The starting design is an antibody Fv modelled against the ubiquinone/menaquinone biosynthesis C-methyltransferase UbiE from Actinomycetes. It sits with CDR-H3 at the centre of the interface, flanked by the other VH loops and by CDR-L1 and CDR-L2.

Target sequence: MQADAGALPFADGSFDLACSAYGALPFVADPVQVLREVRRVLRPGGRFVFSVTHPIRWAFPDEPGPEGLSVAASYFDRTPYVEQDEQGRAVYVEHHRTLGDRVRDVVAAGLRLVDLVEPEWPAWNSQEWGGWSPLRGNLIPGTAIFVCVRDQ

Starting design: VH: QVQLVQSGAEVKKPGASVKVSCKASGYDFTKHFIHWVRQAPGQGLEWMGYIFPYNGFTKYHQNFKDRVTMTRDTSISTAYMELSRLRSDDTAVYYCARMPHSPYYGGFFFYWGQGTTVTVSS VL: DIVMSQSPSSLSASVGDRVTITCKSSQSLLIIMGGKNLLAWYQQKPGKSPKLLIYWASTRASGVPDRFSGSGSGTDFTLTISSLQPEDFATYYCQQGMGTITFGQGTKLEIK

Numbering is sequential along each chain and follows no antibody scheme. Binder residues are marked VH or VL, and unmarked residues belong to the target. CDR-H3 lies across Phe27, Thr53, Tyr81 and Tyr92, with VH Arg98 forming a salt bridge to Glu83. CDR-H2 covers Pro61, Glu63, Glu67 and Ala72, while CDR-L1 faces an aromatic patch that includes Tyr22, Trp129 and Trp132. All structures and outcomes are computed, not measured, and reflect how a structure prediction model rates each variant's interface. Each trial is compared with the parent, the best design so far.

In trial 1, VH p.Tyr104His ranks about the same as the parent and is not kept. The CDR-H3 tyrosine rests against Pro26, Phe27, Thr53 and Glu94. The smaller histidine keeps Phe27 and Thr53 and adds a hydrogen bond to the latter. With neighbouring contacts also shifting, gains and losses appear to cancel.

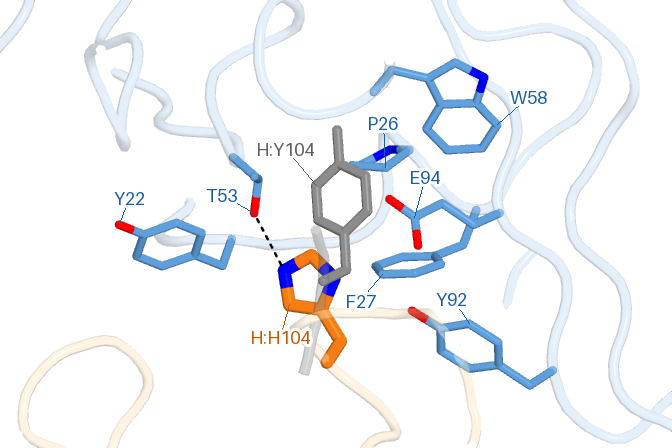
VH p.Tyr104His is shown with the old side chain in gray, the new one in orange, and target residues including Pro26, Phe27, Thr53 and Glu94 in blue. Throughout, dashed lines are the polar contacts of just the one model drawn; a bond that most other predictions lack is treated as absent in the text.

Trial 2 makes the change VH p.Phe57Tyr, and predicted affinity decreases. The parent's phenylalanine, in CDR-H2, lies along Glu63 and Glu67. The variant cannot be placed reliably, so the contacts do not show why an added hydroxyl is unwelcome.

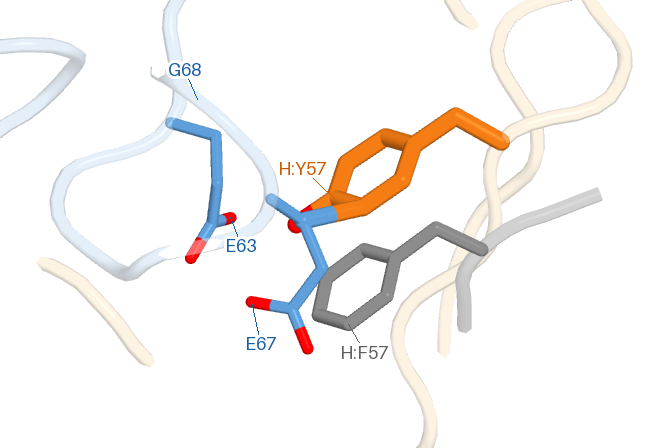
VH p.Phe57Tyr is shown beside target Glu63, Glu67 and Gly68.

VH p.Arg98Glu, in trial 3, is disfavored by the calculation. It reverses the charge of the residue that pairs with Glu83 at the base of CDR-H3. Repulsion in place of a salt bridge is a plausible cause, although the modelled arrangement is too uncertain to confirm it.

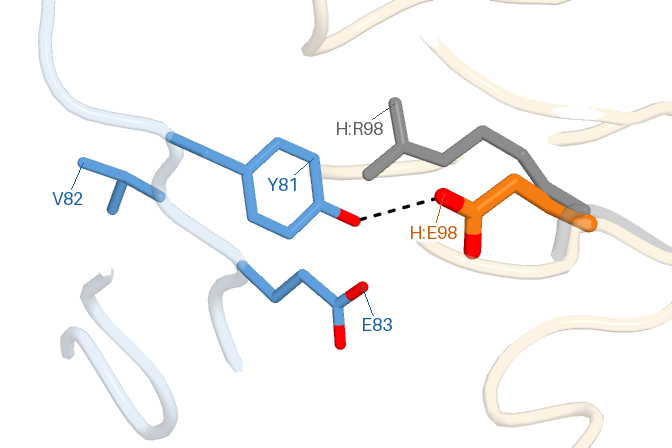
VH p.Arg98Glu is shown near target Tyr81, Val82 and Glu83.

In trial 4, VH p.Phe57Trp ranks worse. The larger indole may not fit where the phenyl ring meets Glu63 and Glu67, but there is no dependable structure of the variant to check this against.

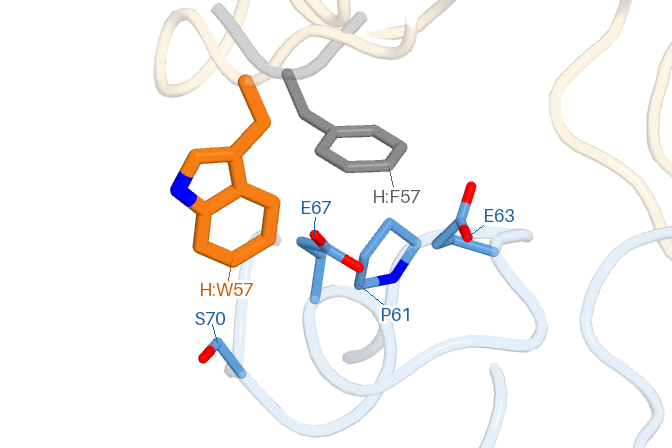
VH p.Phe57Trp is shown with target Pro61, Glu63, Glu67 and Ser70.

Trial 5, VL p.Trp56Val, leaves predicted affinity about level, and the parent stands. The CDR-L2 tryptophan touches Phe27 and Tyr92, whereas valine makes no lasting contact. Elsewhere, VH Tyr111 lets go of Glu83, VH Lys59 gains a salt bridge to Glu63, and VH Tyr104 reaches Tyr22. Either the indole contributes little or these gains offset its loss.

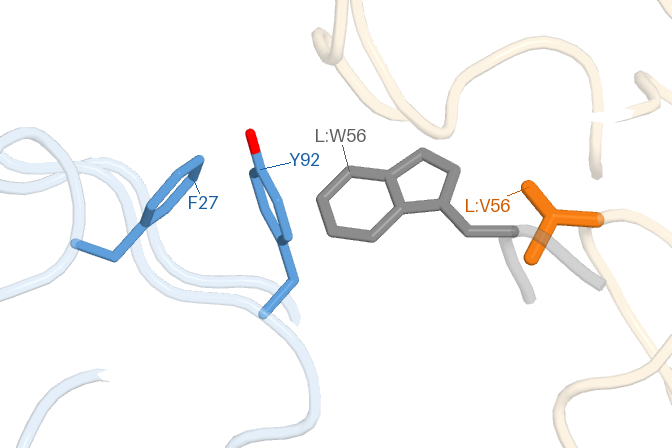
VL p.Trp56Val is shown beside target Phe27 and Tyr92.

In trial 6, VL p.Met33Trp is expected to hurt binding. The flexible CDR-L1 methionine fits among Tyr22, Trp121 and Trp132. A rigid, bulky ring may be harder to accommodate there, though the model settles on no clear placement for the variant.

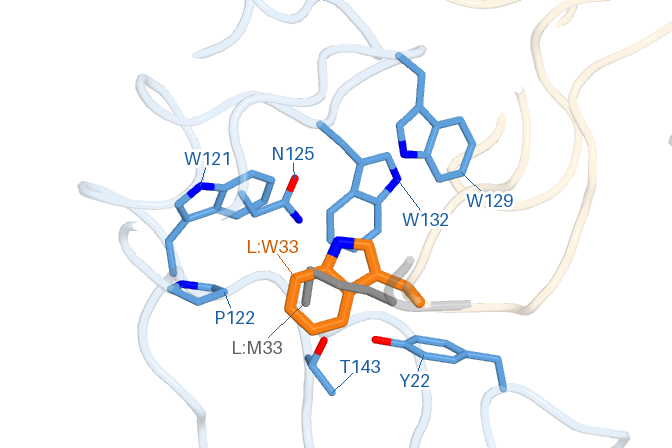
VL p.Met33Trp is shown among target residues including Tyr22, Trp121, Trp129 and Trp132.

With VL p.Ile32Val in trial 7, the ranking is essentially unchanged, so the isoleucine stays. Valine preserves this CDR-L1 position's contact with Trp124 but gives up both packing and a backbone hydrogen bond with Gln127, which suggests that those interactions matter little.

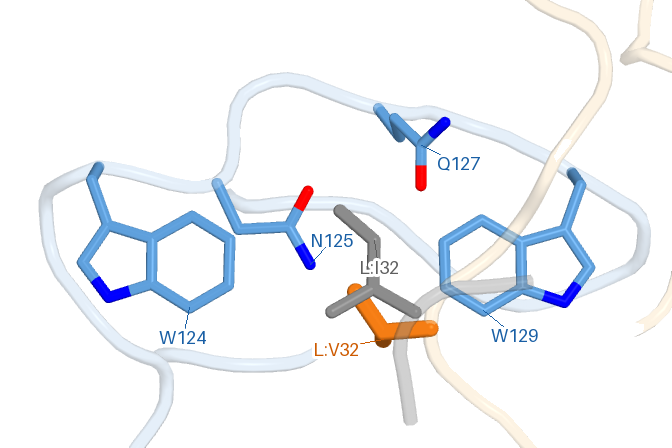
VL p.Ile32Val is shown with target Trp124, Asn125, Gln127 and Trp129.

Trial 8 introduces VH p.Phe52Leu, and predicted affinity is lower. The CDR-H2 phenylalanine lies against Pro61 and Ala72. Leucine is also hydrophobic but lacks the flat aromatic face that often pairs well with proline. That explanation is tentative, because the variant's position on the target is uncertain.

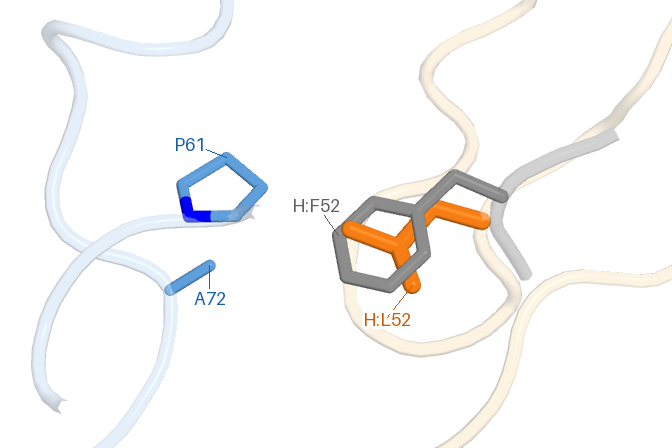
VH p.Phe52Leu is shown beside target Pro61 and Ala72.

In trial 9, VH p.Phe57His is disfavored by the calculation. No trustworthy geometry emerges to compare with the parent's packing along Glu63 and Glu67. Tyrosine, tryptophan and histidine differ in size, yet each adds a polar group and each ranks worse, so the site may prefer a wholly nonpolar ring despite its acidic neighbours.

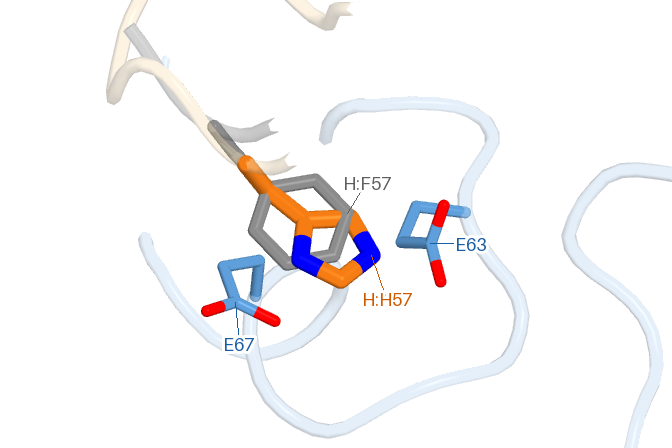
VH p.Phe57His is shown next to target Glu63 and Glu67.

Trial 10 makes the change VL p.Gly34Phe, and predicted affinity increases greatly. The CDR-L1 glycine only grazes Ala21 and Tyr22, whereas phenylalanine nestles against Tyr22, Thr53, Trp129 and Trp132. The ring probably fills vacant space in the aromatic patch and buries nonpolar surface. VL Met33 also reaches Trp129 and VH Tyr104 gains a hydrogen bond to Thr53, while some other CDR-H3 contacts lapse. This variant becomes the parent.

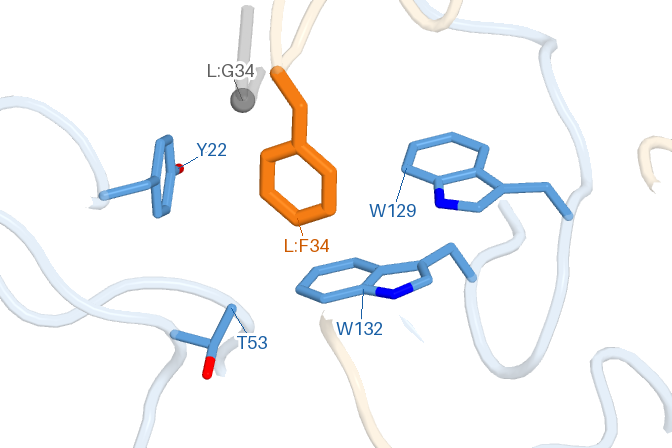
VL p.Gly34Phe is shown among target Tyr22, Thr53, Trp129 and Trp132.

VH p.His101Arg, in trial 11, ranks far better than that parent. The CDR-H3 histidine contacts Phe60, Pro61 and Asp62 and hydrogen-bonds to the Phe60 backbone. Arginine instead bonds to the Trp58 backbone and lies along Trp58 and Tyr81, with its own backbone bonding to Tyr81. Next door, VH Ser102 gains packing with Tyr81 and a hydrogen bond to Tyr92. Arginine's reach, and the suitability of its guanidinium group for aromatic rings and backbone carbonyls, may account for the gain. The change is carried forward.

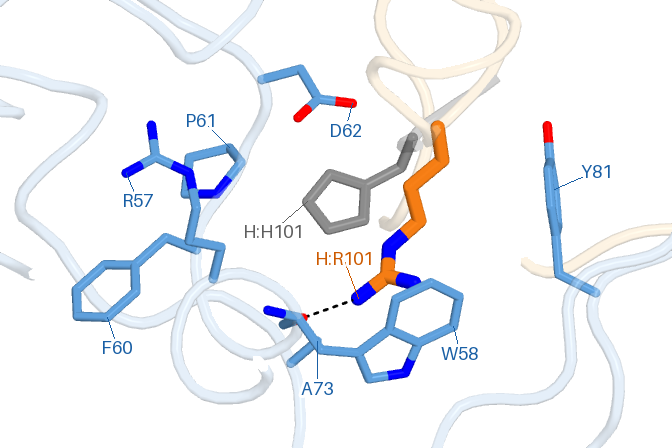
VH p.His101Arg is shown with target residues including Trp58, Phe60, Pro61, Asp62 and Tyr81.

In trial 12, VH p.Phe52Ser ranks worse. Serine loses the ring's contacts with Pro61 and Ala72 and forms no stable replacement, and VH Arg101 no longer packs against Trp58 or Tyr81. Together with the leucine result, this suggests that the site needs the breadth of the ring, which may also help to seat CDR-H3.

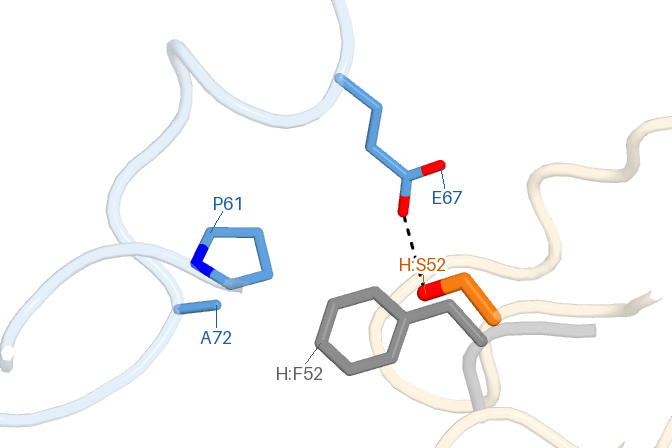
VH p.Phe52Ser is shown near target Pro61, Glu67 and Ala72.

Trial 13, VL p.Ile31Val, is roughly neutral in the calculation and is not adopted. Both side chains rest on Trp129 from CDR-L1, so the extra carbon of isoleucine seems dispensable. VL Trp56 and VL Met98 also come into contact with Trp129, without evident benefit.

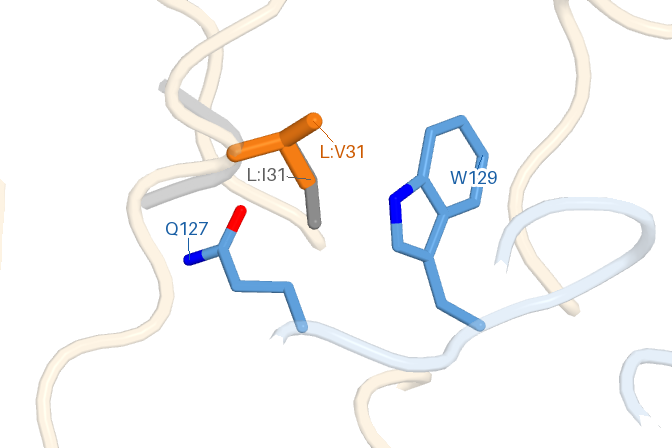
VL p.Ile31Val is shown beside target Gln127 and Trp129.

In trial 14, VH p.Tyr105Leu is expected to help binding. The CDR-H3 tyrosine lies against Glu83 and Tyr92, and leucine keeps Tyr92 while exchanging Glu83 for Tyr81. VH Tyr111 gains a hydrogen bond to Glu83 and VL Trp56 meets Trp129, although some contacts lapse, including that of VL Phe34 with Trp132. A compact aliphatic group may fit the target's tyrosines better while leaving Glu83 open to polar partners. The change joins the parent.

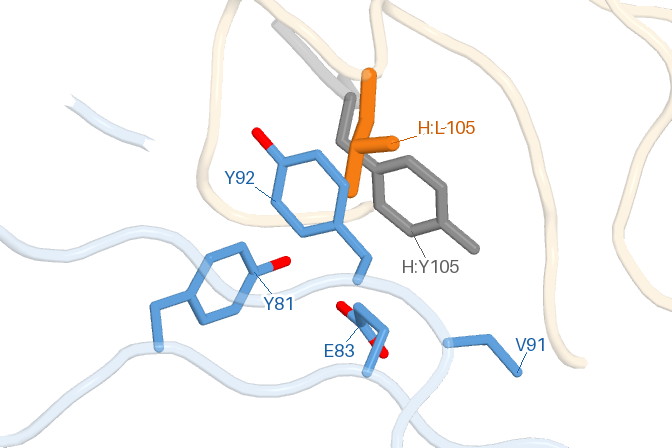
VH p.Tyr105Leu is shown with target Tyr81, Glu83, Val91 and Tyr92.

Trial 15 introduces VH p.Arg98Ile, and predicted affinity is much lower. The salt bridge to Glu83 disappears, and isoleucine finds no consistent partner on the target. VH Arg101 also loses its packing with Trp58 and Tyr81 and its backbone bond to Tyr81. Since glutamate is disfavored here too, the charge pair probably anchors the loop.

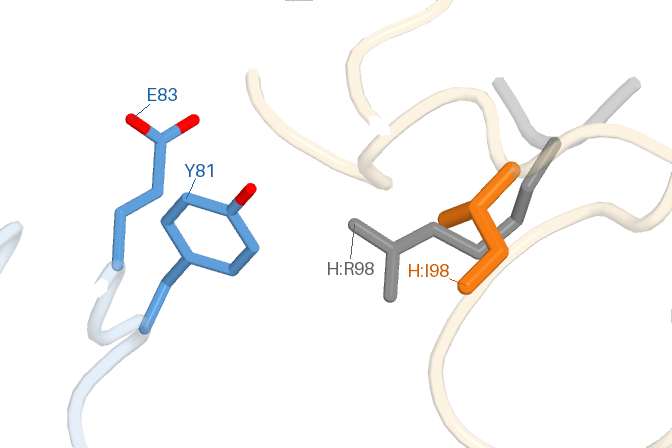
VH p.Arg98Ile is shown next to target Tyr81 and Glu83.

The best design overall is the variant from trial 14, which combines VL p.Gly34Phe, VH p.His101Arg and VH p.Tyr105Leu. It ranks far better than the starting design, and its interface is predicted with confidence.

Final design: VH: QVQLVQSGAEVKKPGASVKVSCKASGYDFTKHFIHWVRQAPGQGLEWMGYIFPYNGFTKYHQNFKDRVTMTRDTSISTAYMELSRLRSDDTAVYYCARMPRSPYLGGFFFYWGQGTTVTVSS VL: DIVMSQSPSSLSASVGDRVTITCKSSQSLLIIMFGKNLLAWYQQKPGKSPKLLIYWASTRASGVPDRFSGSGSGTDFTLTISSLQPEDFATYYCQQGMGTITFGQGTKLEIK

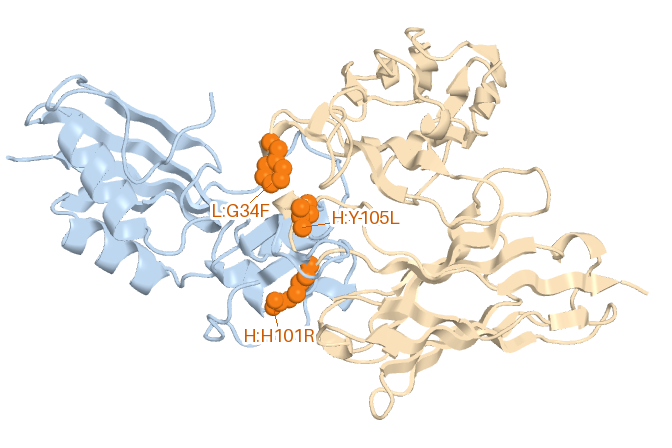
The whole final complex is shown with the target in pale blue, the binder in pale orange, and the side chains that differ from the start as orange spheres.

Against this target, the predictions favor a binder that covers the aromatic surfaces and pairs a positive charge with Glu83. The largest predicted gains come from an aromatic ring at VL position 34, set against Tyr22, Thr53 and Trp129, and from arginine at VH position 101, lying along Trp58 and Tyr81. Leucine is preferred to tyrosine at VH position 105, beside Tyr81 and Tyr92. The calculation also favors keeping VH Arg98 for its salt bridge, VH Phe52 over Pro61 and Ala72, and VH Phe57 along Glu63 and Glu67.

Valine is tolerated at VL position 31, 32 or 56, as is histidine at VH position 104, each without predicted gain. The predictions advise against an acidic or aliphatic residue at VH position 98, loss of the ring at VH position 52, a ring bearing a polar group at VH position 57, and bulky tryptophan in place of the flexible VL Met33.